Q: The target is a rhodanese domain-containing protein from Sutterellaceae.

Target sequence: MNLRIAAAAFSAVAMLCSSVYAQEPVNPQPATPLTYENPAYQKITPDVAKKMMEEGGVVVIDVREPNEYAEGHVKGAVNVPLSTLKPGVKLEAAPDLNQKVLVQCKSGVRAEKASKILVESGYKHVYNFYGTSQWPFGLVK

Starting binder: MTIEEFLKRLGIDEVTEILIIRLKDGKIPYVTIFGYNEENNLHIAATFKEEDGELVYTDEESVPADQ

The predicted pose of the binder on its target:
């Protein structure tokens, strides 16, 4: 579906965004979890993730399926499809559980699920930086 | 179309997070609305890209909440 939001709606989206970030949710979360919370897990913006990658000492995983990865991915990301992650996993790319692991997918939804598995597997520093849909720094093949 | 009408057409019953990517010059090149669809038990992410002063819907991800 190809939909455009006019400039007036753009302003409304920006105002709505500010309210959501600054306020408690109006409705309680449903029994189905929407956001995973754990001290070993945090969400970061693409610019923070980019800076961490430039500083080094991180492992970046892309949990999309192999065909999505092949079409374009964040430079340096290793493809570890969510479908292959099981509780108790030890990543070949990050065998040390103290390794900082940056996780991304298409939009952040699969990345959050993958992050939960990694934290429950013992990883201490897991960062969800959303996905290729929000990555403004270019993709590689 | 209003944002509320758009969210209803996407099946988003509850918005759970809004991600705004903001450049130094104040431009907003990307917005992602994360939501939940109760009927189908789906987590939905809808992404918009800025083009010429408009936010253009560019893609969507839907993932079963029970996986």
């Amino acid at each position: 579906m190809n939909l455009r939001i006019a400039a007036a709606a753009f302003s409304a989206v920006a105002m709505l965004c500010s309210s959501v970030y600054a306020q408690e949710p109006v409705n309680p979360q449903p029994a189905t979890p929407l956001t995973y919370e754990n001290p070993a897990y945090q969400k970061i913006t693409p610019d923070v993730a980019k800076k961490m990658m430039e500083e080094g000492g991180v492992v970046v995983i892309d949990v999309r399926e192999p065909n999505e990865y092949a079409e374009g991915h964040v430079k340096g990301a290793v493809n570890v499809p969510l479908s292959t992650l099981k509780p108790g996993v030890k990543l070949e790319a990050a065998p040390d559980l103290n390794q900082k692991v940056l996780v991304q997918c298409k939009s952040g939804v699969r990345a959050e699920k993958a992050s939960k598995i990694l934290v429950e597997s013992g990883y201490k520093h897991v960062y969800n930086f959303y996905g290729t849909s929000q990555w403004p720094f270019g993709l590689v093949k | 179309m209003t944002i509320e009408e758009f969210l209803k057409r996407l099946g988003i019953d509850e918005v759970t997070e809004i991600l705004i990517i903001r450049l130094k010059d104040g431009k907003i090149p990307y917005v992602t609305i994360f939501g939940y669809n109760e009927e189908n038990n789906l987590h939905i992410a809808a992404t918009f890209k800025e083009e010429d002063g408009e936010l253009v819907y560019t893609d969507e991800e839907s993932v079963p909440a029970d996986q």

A: All structures and binding effects here are computed, and none has been checked by experiment.

Q: What does the first step, F6Y/E61L, do?

A: It is a predicted loss, so the start remains the running best. Binder Phe6 only grazed target Leu3, but Glu61, on strand 4, hydrogen-bonded to target Ser107 and formed a salt bridge with Arg110. Leucine's side chain can do neither, a plausible cause, though the variant has no reliable pose to inspect.

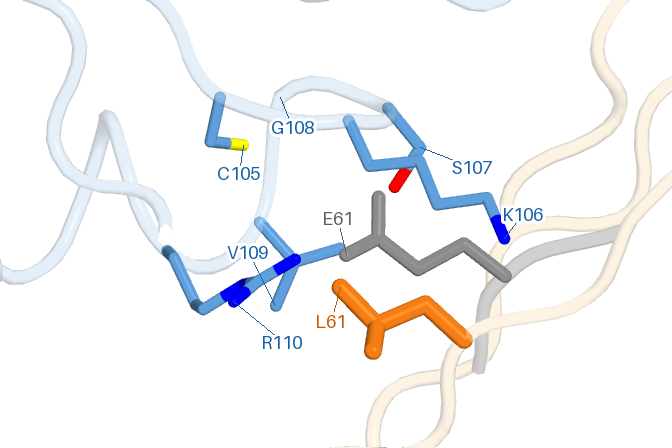
E61L beside target Ser107 and Arg110, with the old side chain gray, the new one orange and target residues blue. In every panel, a dashed line is a polar contact in that particular model; the description keeps to bonds found in a majority of the models.

Q: What about E14K/H43L?

A: The pair is predicted to be neutral and is not kept. Binder position 14 gives up a faint touch on target Pro30 and Leu34. On strand 3, leucine rests against target Val109 where histidine met Leu34, perhaps an even trade.

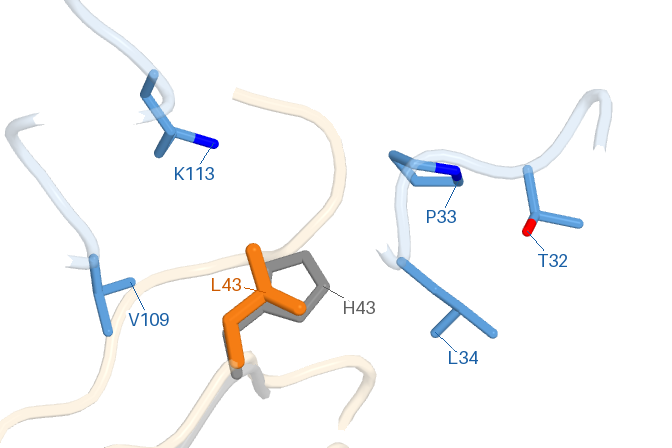
H43L with target Leu34 and Val109.

Q: And T47P/Y57K?

A: Predicted binding hardly changes, and the start stays. Proline meets target Ser133 as threonine did. Binder Lys57 loses tyrosine's contact with target Met1 but keeps the backbone hydrogen bond to Leu3, which needs no particular side chain.

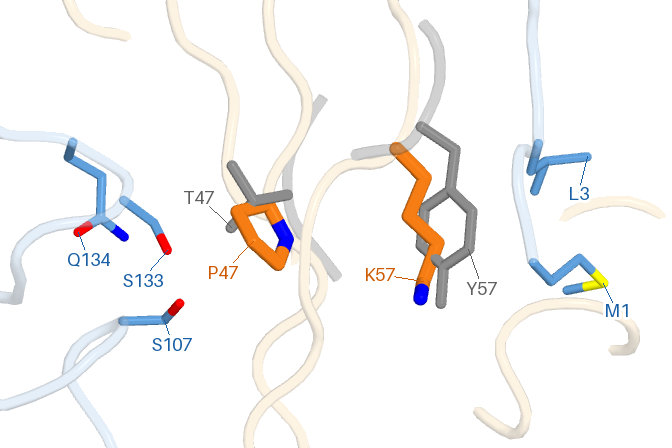
Y57K/T47P with target Met1, Leu3 and Ser133.

Q: How does E14Y/L55W fare?

A: It too is predicted to be neutral and is set aside. Binder Tyr14 finds no steady partner. On strand 4, Trp55 retains leucine's contact with target Phe10 but loses Val13 and the backbone bond to Ile5. Binder Val31 and Phe48 now reach Phe10, possibly compensating.

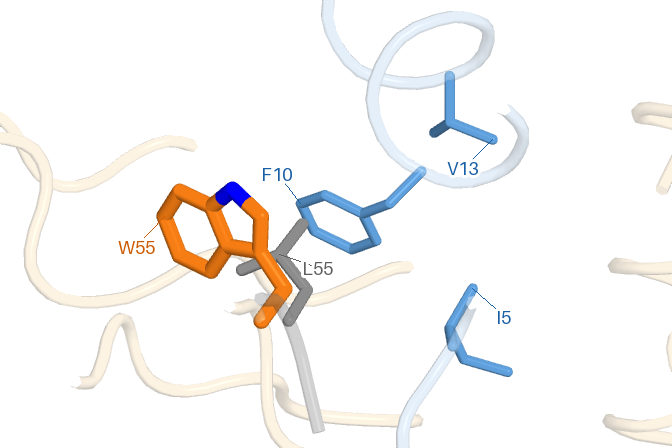
L55W with target Ile5, Phe10 and Val13.

Q: What comes of R22L/P64E?

A: A large predicted gain makes this the running best. Binder position 22 has no steady target contact either way, and position 64 keeps its backbone bond to target Lys113. The pose shifts, bringing binder Phe34 against target Gly108, Lys49 against Ser133 and Glu61 against Cys105. Glutamate might suit the positive charge nearby, but neither substitution can be credited alone.

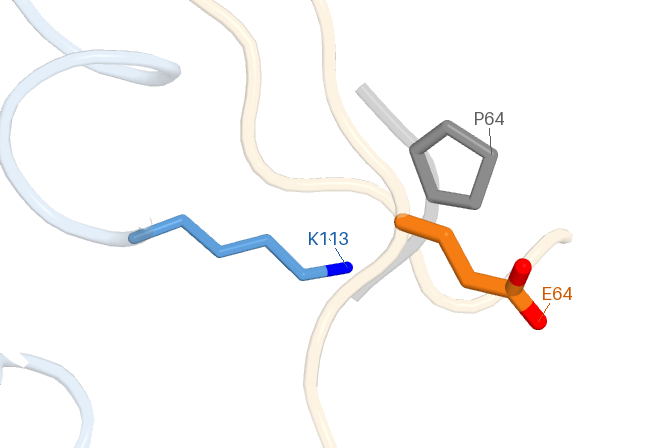
P64E beside target Lys113.

Q: What does I33V/L55A do on that background?

A: It is predicted to be deleterious and is dropped. Binder Ile33 and Leu55 both lay against target Phe10, and neither shorter replacement holds a steady contact. Leu55's backbone bond to target Ile5 also goes. Less hydrophobic cover for Phe10 is a likely cost.

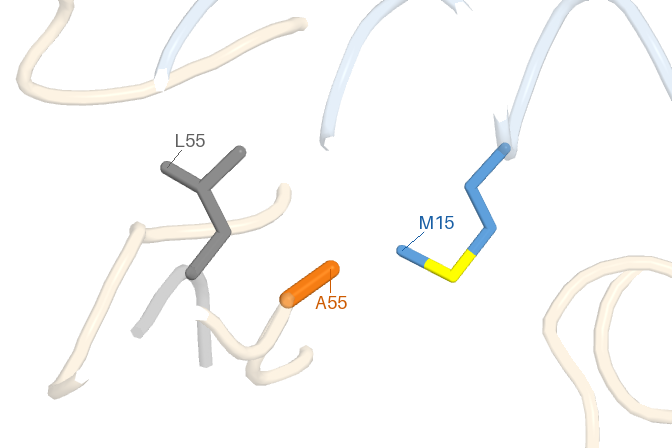
L55A with target Met15, the old binder overlaid on the new pose.

Q: And I28S/S62F?

A: This is a predicted loss, leaving the running best unchanged. Binder loop position 28 has no steady partner before or after, and Phe62 loses serine's light touch on target Val109. The pose moves and sheds the recently acquired Gly108, Ser133 and Cys105 contacts, which may matter more.

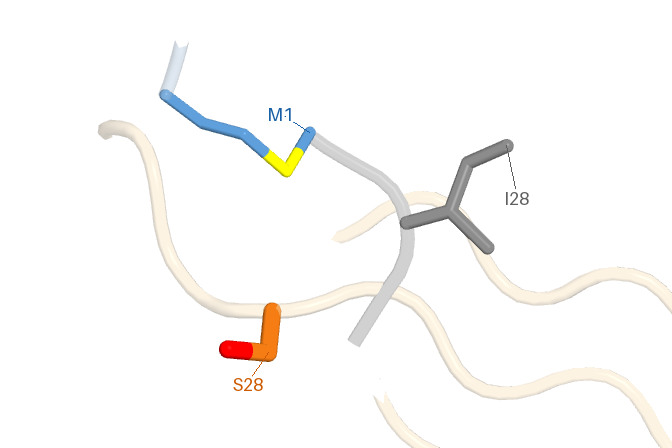
I28S with target Met1, the old binder overlaid on the new pose.

Q: What happens with A45I/E54H?

A: A large predicted loss rules it out. On binder strand 3, Ile45 presses on target Ser107 and Val109, which alanine only brushed, and the pose shifts. His54 forfeits glutamate's salt bridge to target Arg4. Crowding, the missing charge or both could be responsible.

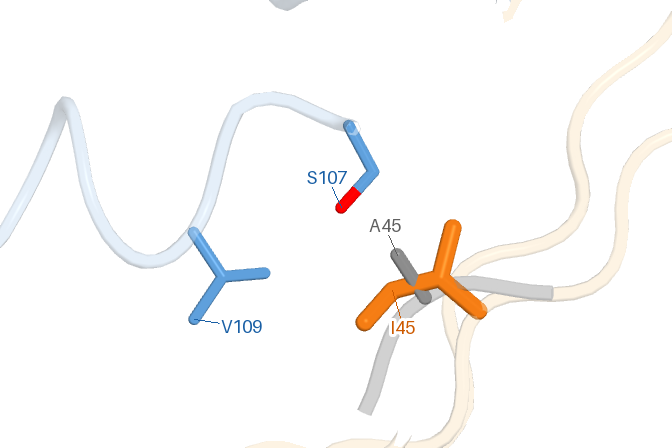
A45I against target Ser107 and Val109.

Q: How about M1Y/E54F?

A: The pair is predicted to be deleterious and is discarded. Binder Met1 grazed target Leu3, while tyrosine holds no steady contact, and the pose shifts. Phe54 cannot form the Arg4 salt bridge. Both replacements of Glu54 accompany losses, suggesting that its charge helps.

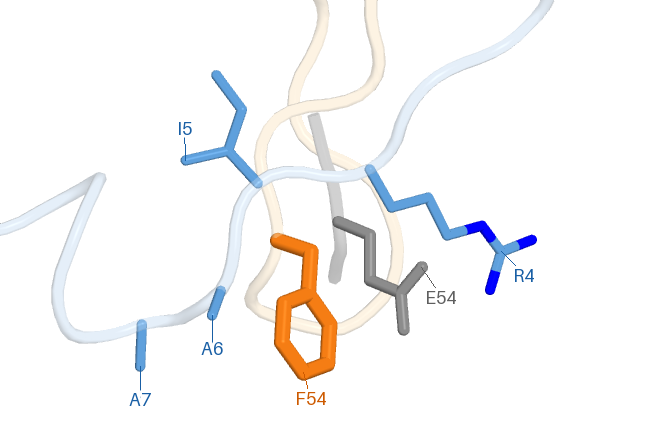
E54F near target Arg4 and Ile5.

Q: What of E17D/I28V/T32V/L55A?

A: The predicted loss is large, so none is kept. Binder Glu17, on strand 1, paired with target Lys43 and hydrogen-bonded to Tyr130, while Thr32, on strand 2, bonded to Gln134. Aspartate may fall short, and valine lacks threonine's hydroxyl. Leu55 is trimmed again, whereas Ile28 had no steady partner. Without a reliable pose, the causes remain uncertain.

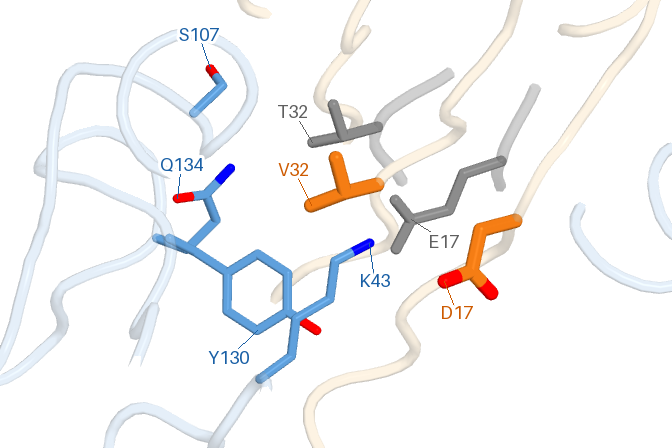
E17D/T32V with target Lys43, Tyr130 and Gln134.

Q: And I18V/I28Q/V63E/E64Y?

A: It is predicted to be strongly deleterious and is dropped. Binder Val18 gains target Cys17, and Gln28 makes no steady contact. Glu63 keeps valine's contacts with target Val109, Arg110 and Lys113, adding Leu82 and a salt bridge to Lys113, while Tyr64 retains the backbone bond. These contacts do not explain the loss, though burying a charge beside hydrophobic residues may be costly.

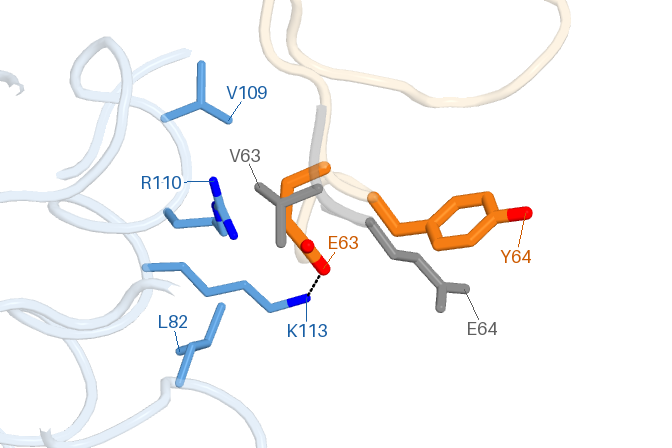
V63E/E64Y with target Leu82, Val109, Arg110 and Lys113.

Q: What does H43Y/V63D give?

A: It gives a large predicted loss and is not kept. Binder Tyr43 only skims target Val109, where histidine now sat firmly. Asp63 keeps Val109 but loses Arg110 and Lys113, and the shifted pose costs binder Glu61 its backbone bond to target Lys106. Position 63 may prefer a nonpolar side chain.

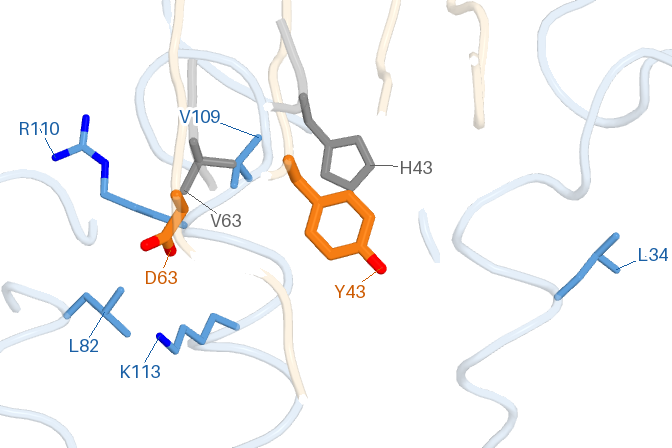
V63D/H43Y with target Leu34, Val109, Arg110 and Lys113.

Q: How does P29L/H43K turn out?

A: It is predicted to be beneficial and becomes the running best. Binder Leu29 lightly touches target Pro136, where proline had no steady contact. Binder Lys43 keeps Val109, and adds contact with target Leu34, a hydrogen bond to its backbone and a salt bridge to Glu112. A long aliphatic stem with a charged tip seems suited here, although the pose also shifts and the substitutions are not separated.

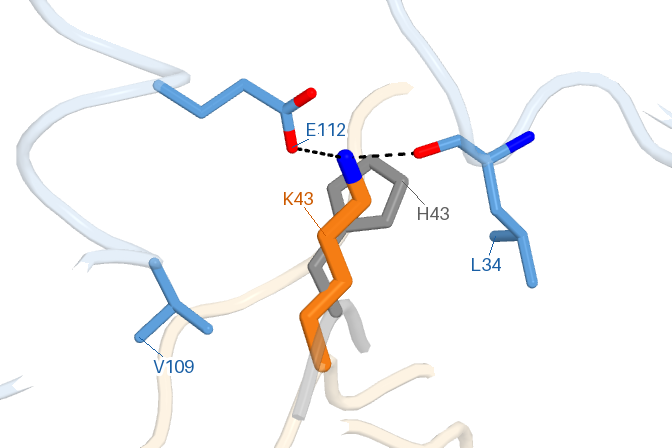
H43K with target Leu34, Val109 and Glu112.

Q: What about T47P/T58E?

A: A large loss is predicted, and the running best stands. Binder Pro47 still meets target Ser133, which Glu58 now grazes. As the pose moves, binder Asp59 loses its hydrogen bond to Ser133 and Glu60 its backbone bond to Lys106. T47P appeared in a neutral pair earlier, casting suspicion on T58E, though the background differs.

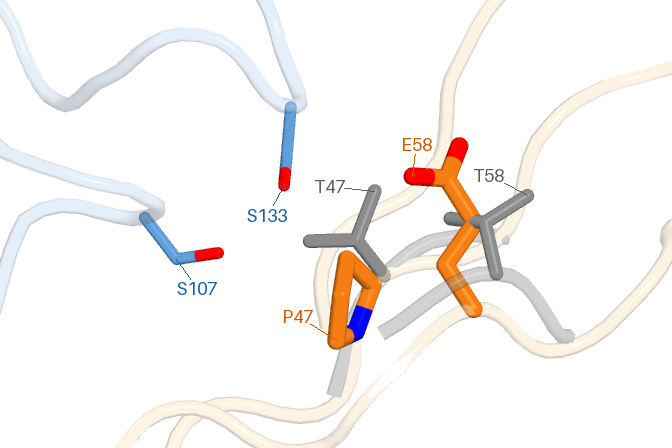
T47P/T58E with target Ser107 and Ser133, the old binder overlaid on the new pose.

Q: And E38F/L42F/I44L/A46H?

A: This is a predicted gain, and all four enter the running best. Binder positions 38, 42 and 46 have no steady target contact before or after, and position 44 still just brushes Val109. The effect may be indirect: in the shifted pose, the binder's helix sets Phe6 against target Val13, Leu7 against Leu16 and Leu10 against Met1.

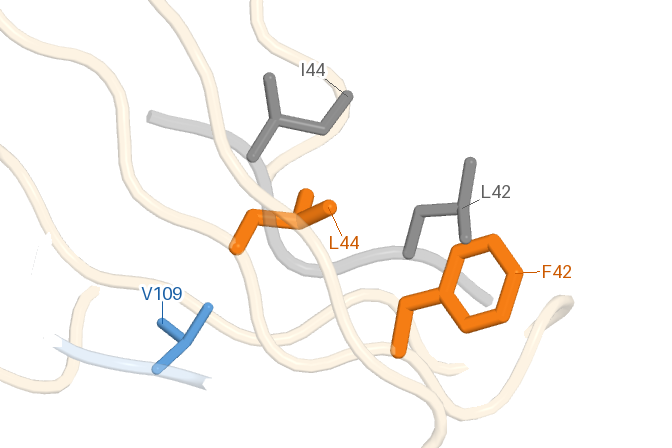
I44L/L42F with target Val109.

Q: What does V31A/D59N do?

A: It is predicted to be strongly deleterious and is set aside. Binder Ala31 meets target Leu16 in place of Phe10 as the pose moves. Asp59 had a salt bridge to target Lys106 and a hydrogen bond to Ser133, whereas uncharged asparagine merely grazes Ser107. Either change could account for the loss.

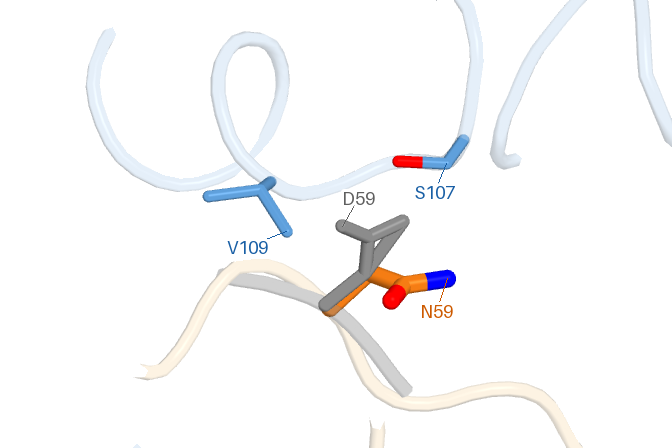
D59N with target Ser107 and Val109, the old binder overlaid on the new pose.

Q: What about A45L/E61D?

A: The result is a large predicted loss with no reliable pose, and it is not kept. Binder Glu61 hydrogen-bonded to the target backbone from Lys106 through Val109 and paired with Arg110. Aspartate has the charge but perhaps not the reach, and leucine at binder position 45 may crowd Ser107 and Val109.

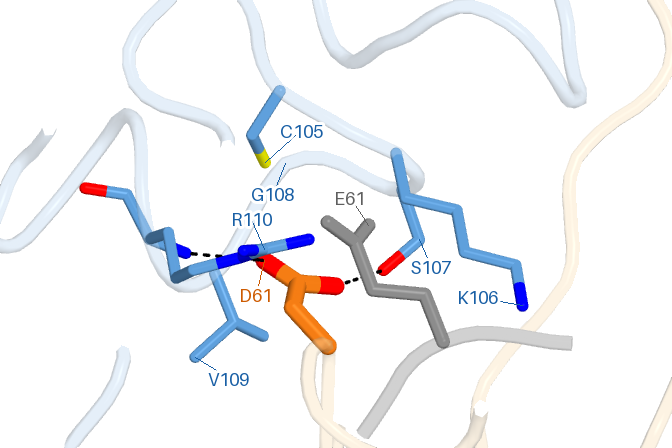
E61D beside the target segment from Cys105 to Arg110.

Q: Which design is best overall?

A: It combines R22L/P64E, P29L/H43K and E38F/L42F/I44L/A46H, with a confidently modeled interface and a large predicted gain over the start.

Final binder: MTIEEFLKRLGIDEVTEILIILLKDGKILYVTIFGYNFENNFKLAHTFKEEDGELVYTDEESVEADQ

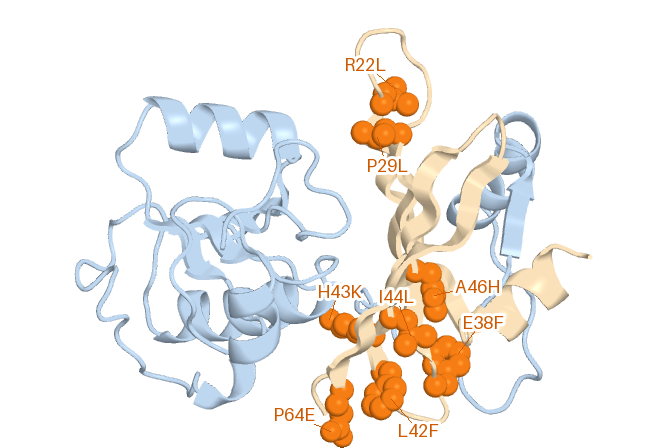
The whole final complex, with the target pale blue, the binder pale orange and side chains that differ from the start as orange spheres.

Q: What does this target want from a binder?

A: The predictions favor acidic binder residues at its basic sites: Glu61 at Arg110 and the adjoining loop backbone, Asp59 at Lys106, Glu54 at Arg4 and Glu17 at target Lys43. They also favor lysine at binder position 43 for target Glu112, and a hydrogen-bonding side chain at 32 for Gln134.

Hydrophobic binder residues appear to carry the rest: Val31 and Leu55 on target Phe10, Phe34 and Val63 on Val109, and the helix along the target's N-terminal segment, where binder strand 4 also pairs backbone to backbone.

The predictions argue against shortening or neutralizing those acids, shrinking the side chains around Phe10, enlarging binder Ala45 or placing an acid at 63. Since every step changes several residues, each single-position preference remains an inference.